How a small binder fits one face of a CBS domain-containing protein

The surface that matters here is a mixed one. On the target, a CBS domain-containing protein, the binder covers a greasy patch built mostly from helices, ringed by basic arginines and lysines, with a few acidic residues at one edge. The binder is a minibinder of 80 residues that meets this surface with its first helix, its third helix and the acidic loop before the third. All structures and outcomes here are computed, not measured: each effect on binding is a judgment drawn from how a structure prediction model rated the interface.

Target sequence: MTNRKLADILGNQRLLALREYAPVREACGRMWDDHKGSVLVVDQDGKLVGIFTGRDAVRTLAEGKSAEVTPLGEAMTRNPVTVPPTASAVDALREMSDRGIRHLPVVENERIIGVVSRGDFKGMEIDRLDEDDRLAECLR
Starting binder sequence: SDEIEMLINAFDRLEKLVKLSPGYKDEYDKAEKSLIKYLEEHADDDDDDDDDEDFFPVVFPMVDLFDKIQKALKKKKKKQ

The predicted pose of the binder on its target:
């Protein structure tokens, strides 16, 4: 009854996207300001070419590279795994678990719909719990 | 995990930079405290993939401090 699709969960998500030549420092600042764990990296046509995460930021520092001058194209994960917006929360969780990733871009026909993270399912779990509580009260 | 090893390596590099710019010691100590708290909270949890939203808040202060110190060192070189 309540197995929601990613399209329904993402709603009006504001996309956080940058170009490959943007510096790592800029991506980190945007992630911090928007409370996001990742930045999508797009080409001149807005097509997804990569994803940059907190893990990639740490790797940049651990390798002794400067966040100010290192471009995202050097630090990002290229050609990330994606899922369609018609996928369910369970499908997305399985994909993230199977691949050992925390962020999963949602893409349809090369159009970026959004990004889900493991934290998004905590919110969805809360919404589902509220629905279950209402049902339990009805049955009492 | 590989992420924890990378965190420690990045923090070691940051510590070396702070020794060159001691004015950032207090900010470094704050970042170190955040790292220790993160490591303690995740030592009791076998599910390492669980909590990305706790991870980046530990990472960003290191990035920010690294950038500040590098800019300060660059500024000193220009004046010499």

The greasy patch centers on target residues Cys28, Trp32, Val58 and Leu61; the basic rim includes Arg25, Arg55, Arg59, Arg102 and Arg118. The starting design is the first current lead, and a variant replaces it only if the model prefers that variant.

Q: Phe60 sits on the binder's third helix. What happens with lysine in place of Phe60?

A: This variant is much less likely to bind than the current lead, by the model, so the lead stays. Phe60 lies against the target's Arg25, Cys28, Gly29 and Trp32, while the model cannot settle where Lys60 goes. Probably a charged chain suits this greasy spot poorly.

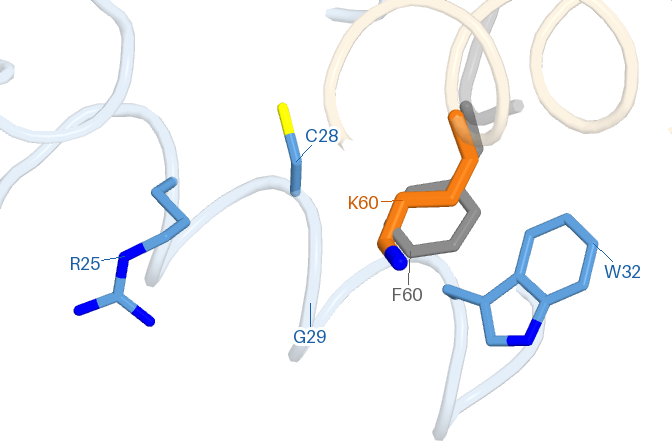
Lysine (orange) in place of Phe60 (gray), near the target's Arg25, Cys28, Gly29 and Trp32 (blue). Dashes in these pictures mark polar contacts in a single prediction; the text goes by what most predictions agree on, which may be fewer bonds.

Q: On the first helix, how does the binder fare with two mutations together, glutamate in place of Met6 and phenylalanine in place of Arg13?

A: Predicted affinity falls, and the lead is unchanged. Glu6 gains salt bridges with the target's Arg55 and Arg59, where Met6 rests on Arg59. Arg13, however, gives up a side-chain hydrogen bond to the backbone of Ala62, and Phe13 touches only Gly64. The new charge pairs may not repay that loss, though the pair cannot be split.

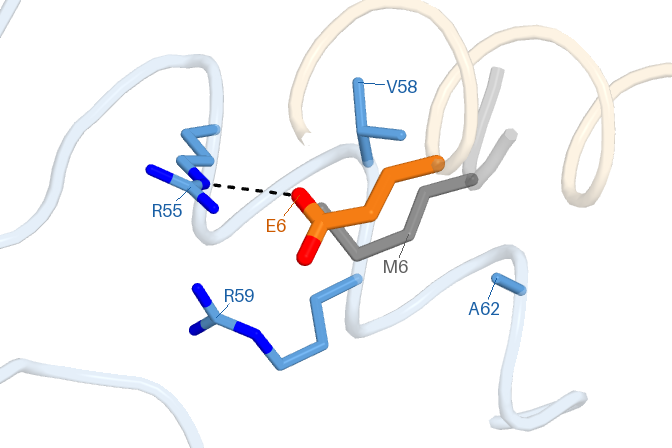
Glutamate in place of Met6, with the target's Arg55, Val58, Arg59 and Ala62.

Q: What do two leucines do, one in place of Glu3 on the first helix and one in place of Asp64 on the third?

A: The model finds this variant more likely to bind, so both mutations carry forward in a new current lead. Glu3 gives up salt bridges with the target's Arg55 and Arg102, and Leu3 lies against Arg55 instead. Asp64 gives up a salt bridge with Arg25, which Leu64 hardly meets. The backbones of Asp47 and Asp50 gain hydrogen bonds to the basic rim. Perhaps burying less charge helps, but neither leucine can be credited alone.

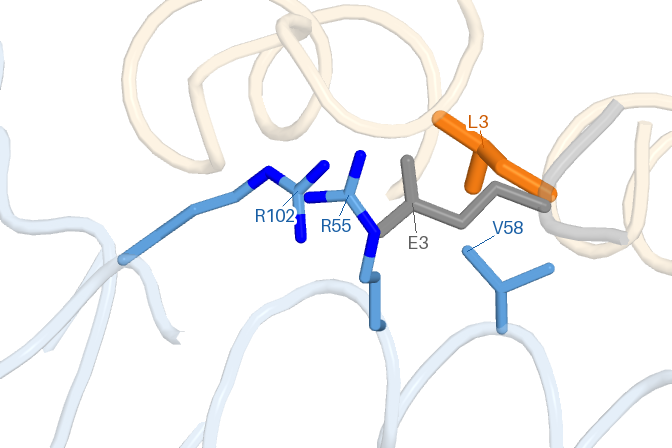
Leucine in place of Glu3, with the target's Arg55, Val58 and Arg102.

Q: With those leucines in place, what does lysine in place of Phe60 do?

A: It is predicted to destabilize the complex severely, and the lead holds. Lys60 now has a clear position but keeps only Trp32 of the four target residues that Phe60 covers. Asp50 also loses its backbone hydrogen bonds to Arg55 and Arg102. A charged chain again seems a poor substitute for a greasy ring.

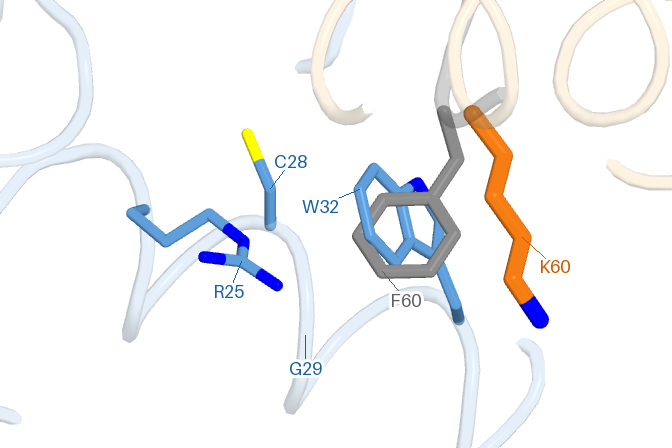
Lysine in place of Phe60 in the newer lead, with the target's Arg25, Cys28, Gly29 and Trp32.

Q: Further along the interface, what follows from valine in place of Phe55 together with tyrosine in place of Lys71, both on the third helix?

A: Predicted affinity drops steeply, so neither mutation is kept. Phe55 covers the target's Gly54, Arg55 and Val58, and Val55 holds none of them steadily. Lys71 loses its salt bridge with Glu68. Valine is probably too small to fill the space of phenylalanine, though the two mutations are not separated.

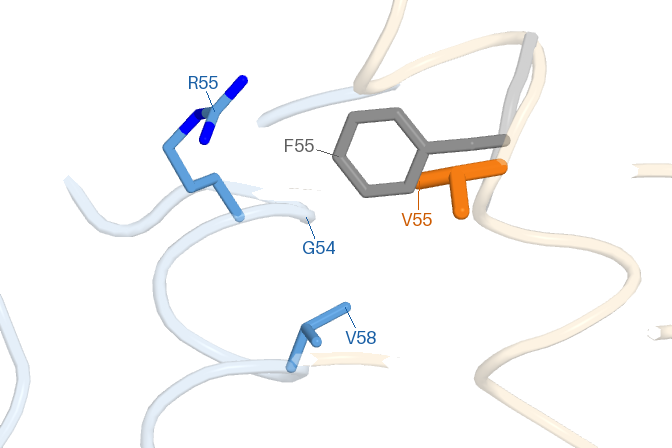
Valine in place of Phe55, with the target's Gly54, Arg55 and Val58.

Q: Val59 also faces the target from the third helix. How does methionine in place of Val59 compare?

A: The variant is less likely to bind, by the model, and the lead stays. Val59 rests on the target's Val58, whereas Met59 moves to Cys28. The backbone hydrogen bonds from Asp47 and Asp50 to the arginines disappear. The longer side chain may disturb a close fit.

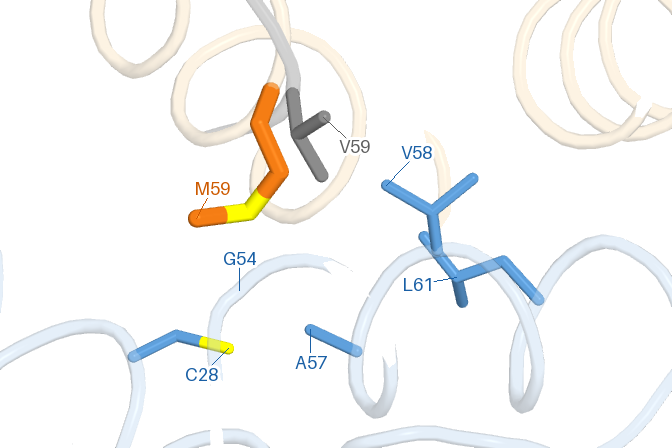
Methionine in place of Val59, with the target's Cys28, Gly54, Ala57, Val58 and Leu61.

Q: Can two tyrosines serve, one in place of Leu7 on the first helix and one in place of Phe56 on the third?

A: Together they are predicted to destabilize the complex strongly, and the lead is retained. The binder shifts on the surface. Tyr7 still meets the target's Val58, and Tyr56 forms side-chain hydrogen bonds to the backbones of Met31 and Lys36, but it leaves Cys28. The added polar groups may sit badly in greasy surroundings; which tyrosine matters more is unknown.

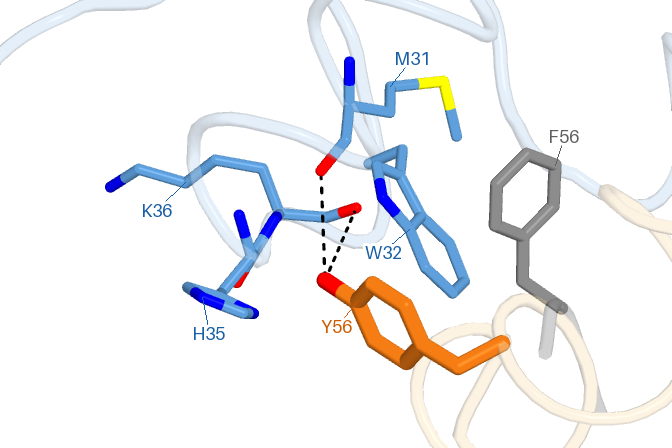
Tyrosine in place of Phe56, with the old binder laid onto the new pose and the target's Met31, Trp32, His35 and Lys36.

Q: Glu53 begins the binder's third helix. What does tyrosine in place of Glu53 change?

A: Very little: predicted affinity is about level, and the current lead is kept. Glu53 lies against the target's Lys36 and Gly37, while Tyr53 lies against His35. One modest contact seems to stand in for another, which suggests that this edge does not depend on an acid.

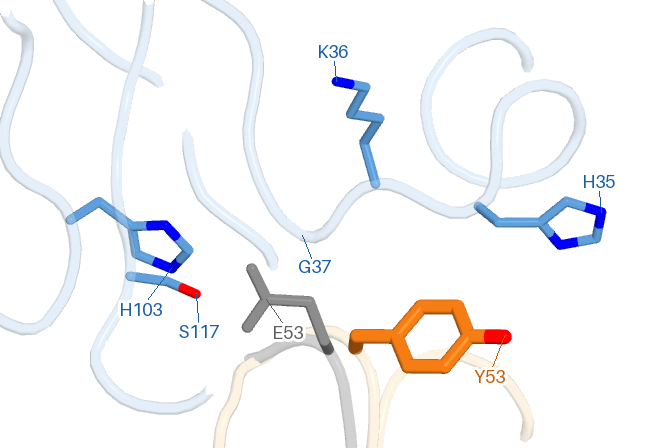
Tyrosine in place of Glu53, with the target's His35, Lys36, Gly37, His103 and Ser117.

Q: How does the lead respond to isoleucine in place of both Met6, on the first helix, and Phe55, on the third?

A: By the model, this variant is far less likely to bind, so the lead stands. Ile6 keeps the target's Arg59 and adds Val58. Ile55 keeps only a faint contact with Val58, where Phe55 also covers Gly54 and Arg55. The loss of the broad ring is a likely contributor, but the mutations came together.

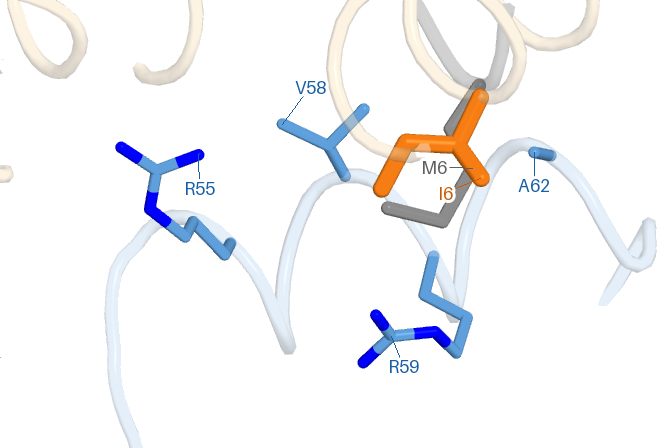
Isoleucine in place of Met6, with the target's Arg55, Val58, Arg59 and Ala62.

Q: What if isoleucine in place of Met6 is joined instead by glutamate in place of Asp48, in the acidic loop?

A: Predicted affinity falls, and the lead does not change. Ile6 again touches the target's Val58 and Arg59, and Glu48 keeps the backbone hydrogen bond to Arg102. Nearby Asp47 and Asp50 lose theirs. The loop may have shifted slightly, but the contacts do not show which mutation is responsible.

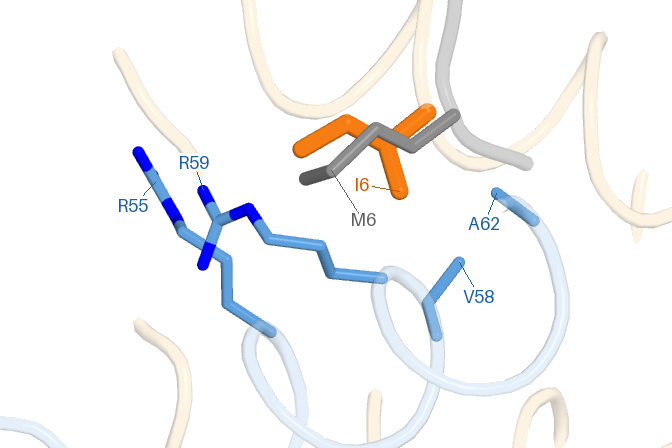
Isoleucine in place of Met6, tried with a loop mutation, with the target's Arg55, Val58, Arg59 and Ala62.

Q: Is there a difference with glutamate in place of Asp50, in the loop, and glycine in place of Lys71, late in the third helix?

A: Hardly any; the model rates the variant on a par with the lead, which stays. Glu50 keeps the backbone hydrogen bonds to the target's Arg55 and Arg102. Gly71 loses the salt bridge with Glu68. Since residue 50 bonds through its backbone, a similar acidic side chain probably matters little.

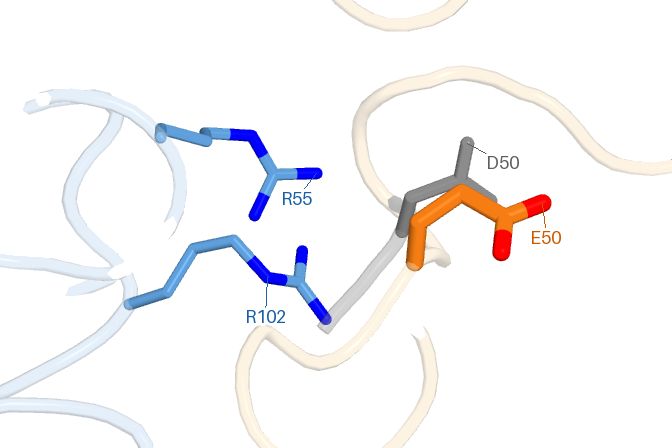
Glutamate in place of Asp50, with the target's Arg55 and Arg102.

Q: Position 3 on the first helix holds a leucine in the lead. What does phenylalanine in place of Leu3 do?

A: Predicted affinity falls sharply, so Leu3 remains. Phe3 keeps the target's Arg55 and reaches Val58 as well, while Phe55 loses its own contact with Val58. The larger ring may crowd its neighbor.

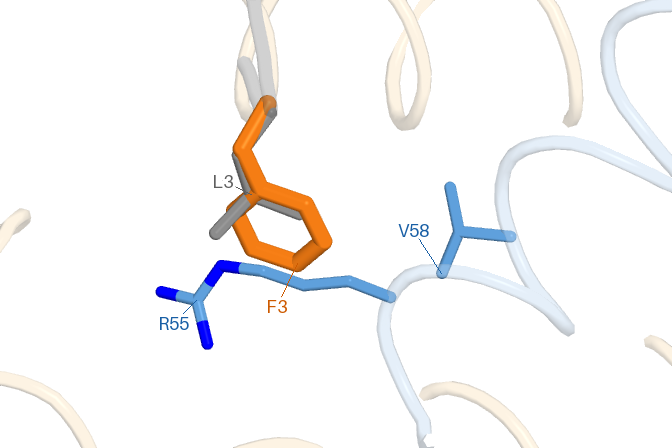
Phenylalanine in place of Leu3, with the target's Arg55 and Val58.

Q: Methionine is greasy but has no ring. How does methionine in place of Phe60 perform?

A: It is predicted to destabilize the complex markedly, and the lead keeps Phe60. Met60 still touches the target's Cys28 and Trp32 but drops Arg25 and Gly29. Greasiness alone does not seem enough here; the broad aromatic ring probably matters too.

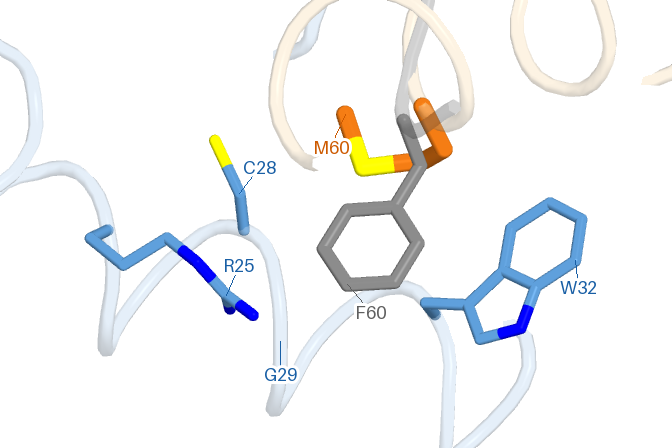
Methionine in place of Phe60, with the target's Arg25, Cys28, Gly29 and Trp32.

Q: Val63 lies one helical turn past Val59. What does the much larger tryptophan in place of Val63 bring?

A: A variant much less likely to bind, by the model, so the lead is unchanged. Val63 meets only the target's Leu61, yet Trp63 meets Val24, Arg25, Cys28, Leu61 and Ala67. The contacts alone do not explain the fall, though the bulk may strain the fit.

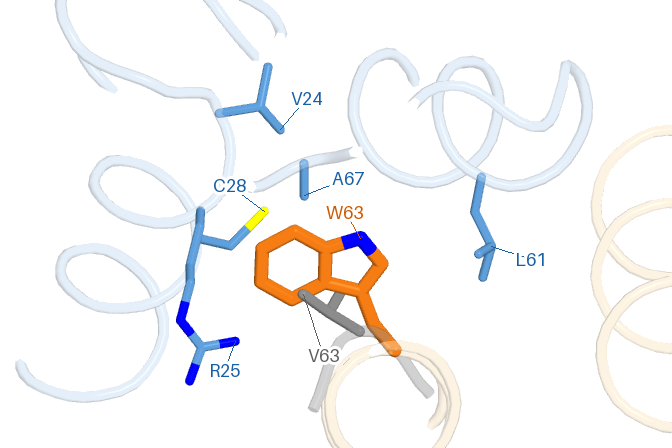
Tryptophan in place of Val63, with the target's Val24, Arg25, Cys28, Leu61 and Ala67.

Q: What comes of arginine in place of Leu3, on the first helix, with phenylalanine in place of Asp67, on the third?

A: Predicted affinity collapses, and neither mutation is adopted. Leu3 rests on the target's Arg55, and Asp67 forms a salt bridge with Arg25 despite lying near acidic Glu68. The model places neither new side chain with confidence. An arginine facing Arg55 would likely meet repulsion, but the two effects cannot be separated.

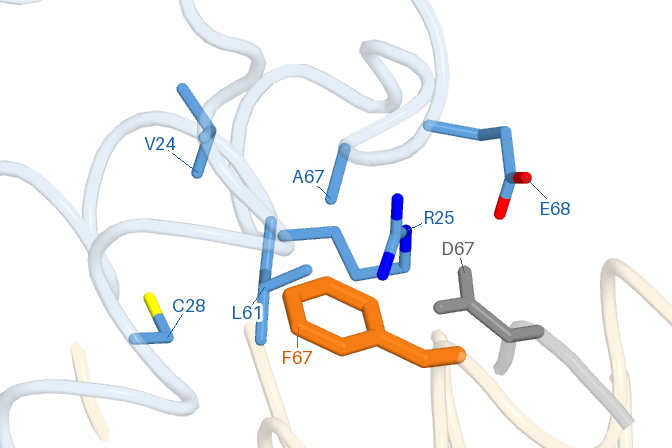
Phenylalanine in place of Asp67, with the target's Val24, Arg25, Cys28, Leu61, Ala67 and Glu68.

Q: Gln70 sits near the end of the contact area on the third helix. How does arginine in place of Gln70 fare?

A: It is predicted to stabilize the complex, and this single mutation joins the two leucines in a new current lead. Gln70 only grazes the target's Ser66, while Arg70 lies firmly against it. Asp50 loses one backbone hydrogen bond, to Arg102. The longer side chain probably covers more of the surface.

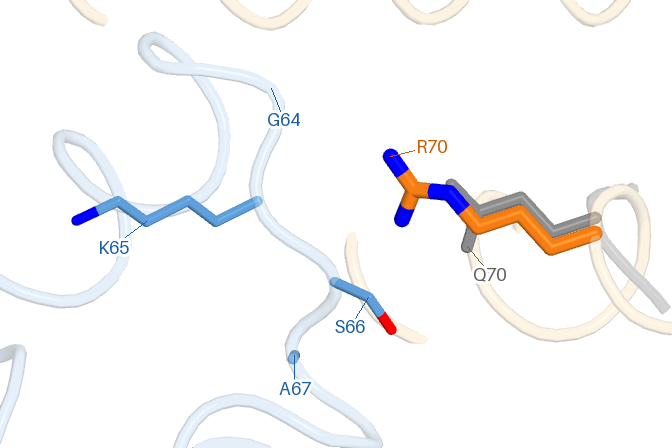
Arginine in place of Gln70, with the target's Gly64, Lys65, Ser66 and Ala67.

Q: What do asparagine in place of Asp49, in the loop, and arginine in place of Lys71, on the third helix, do together?

A: The model sees no real change, and the lead stays. Asp49 loses its salt bridge with the target's Arg118. Arg71 gains one with Glu68 but also comes near Arg25, which has the same charge. Small gains and losses may cancel.

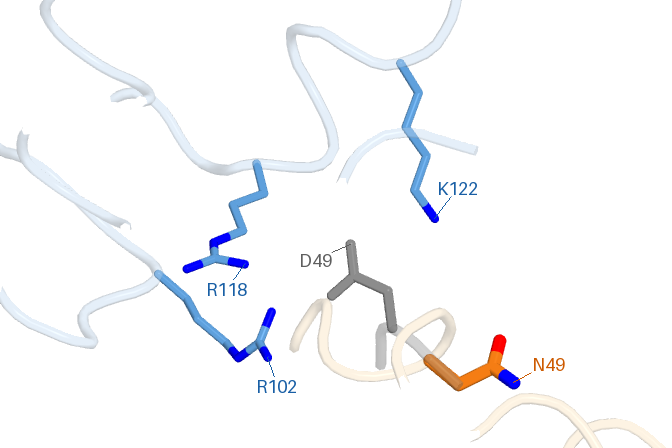
Asparagine in place of Asp49, with the target's Arg102, Arg118 and Lys122.

Q: How well does the lead take isoleucine in place of Ala10, on the first helix, and histidine in place of Lys71, on the third?

A: Not well: the variant is less likely to bind, by the model, and is set aside. Ile10 keeps the target's Leu61 and Ala62 and adds Val58, and His71 forms a hydrogen bond with Glu68. Leu3, meanwhile, leaves Arg55. The local gains do not explain the result; extra bulk at position 10 may push the helix.

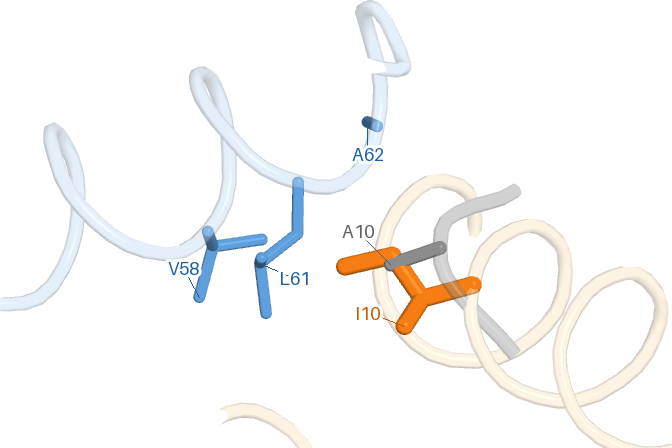
Isoleucine in place of Ala10, with the target's Val58, Leu61 and Ala62.

Q: What is the effect of tryptophan in place of Leu7, on the first helix, and isoleucine in place of Asp52, at the start of the third?

A: Predicted affinity falls heavily, and the lead holds. Trp7 still meets the target's Val58. Asp52 has a salt bridge with Arg55 and hydrogen bonds to His103 and to the backbones of Gly54 and Arg55; Ile52 has no steady contact. Isoleucine cannot replace those polar bonds, which probably accounts for part of the fall.

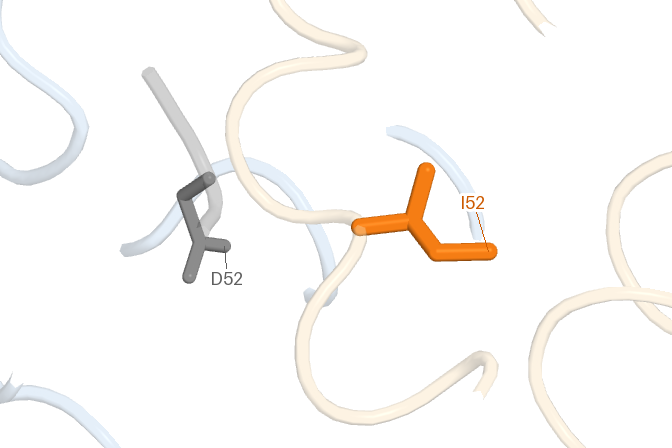
Isoleucine in place of Asp52, with the old binder laid onto the new pose and no target residue close enough to draw.

The best design overall is therefore the lead carrying leucine in place of Glu3, leucine in place of Asp64 and arginine in place of Gln70. Its predicted affinity is far above that of the starting design.

Final binder sequence: SDLIEMLINAFDRLEKLVKLSPGYKDEYDKAEKSLIKYLEEHADDDDDDDDDEDFFPVVFPMVLLFDKIRKALKKKKKKQ

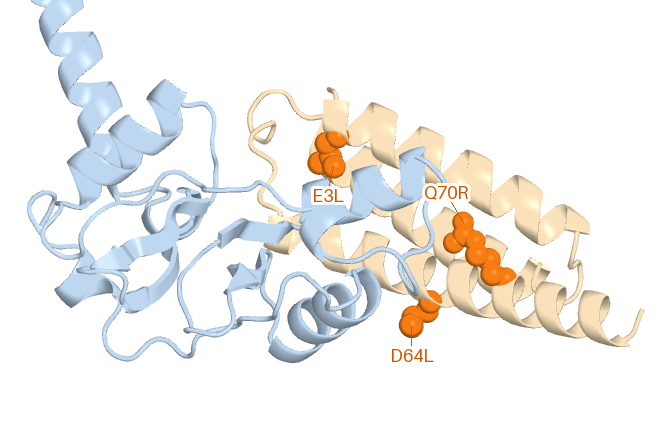
The whole final complex, target in pale blue and binder in pale orange, with the side chains that differ from the start as orange spheres.

What does this target want from a binder? The predictions favor a greasy core with a polar edge. Phe60 is the clearest anchor: against Cys28, Gly29 and Trp32 it seems to need an aromatic ring, and neither lysine nor methionine replaces it. Phe55 also appears to need its breadth, and Phe56 and Leu7 are best left greasy and unchanged, although all three were tested only in pairs. Val59 and Val63 favor compact side chains, as their larger single replacements fare worse. Ala10 may also need to stay small.

At position 3, beside Arg55, leucine is favored; phenylalanine does badly, and arginine does badly in a pair. Asp52 looks valuable for its many polar bonds, and Met6 and Arg13 are safer kept, with the doubt that paired mutations leave. Arginine at position 70 is favored for its reach over Ser66. The rim is more forgiving: Glu53 accepts tyrosine, and changes at Asp49, Asp50 and Lys71 can pass with little effect. What to avoid is charge in the greasy core, excess bulk where the helices sit close, and the assumption that more contacts mean a higher predicted affinity.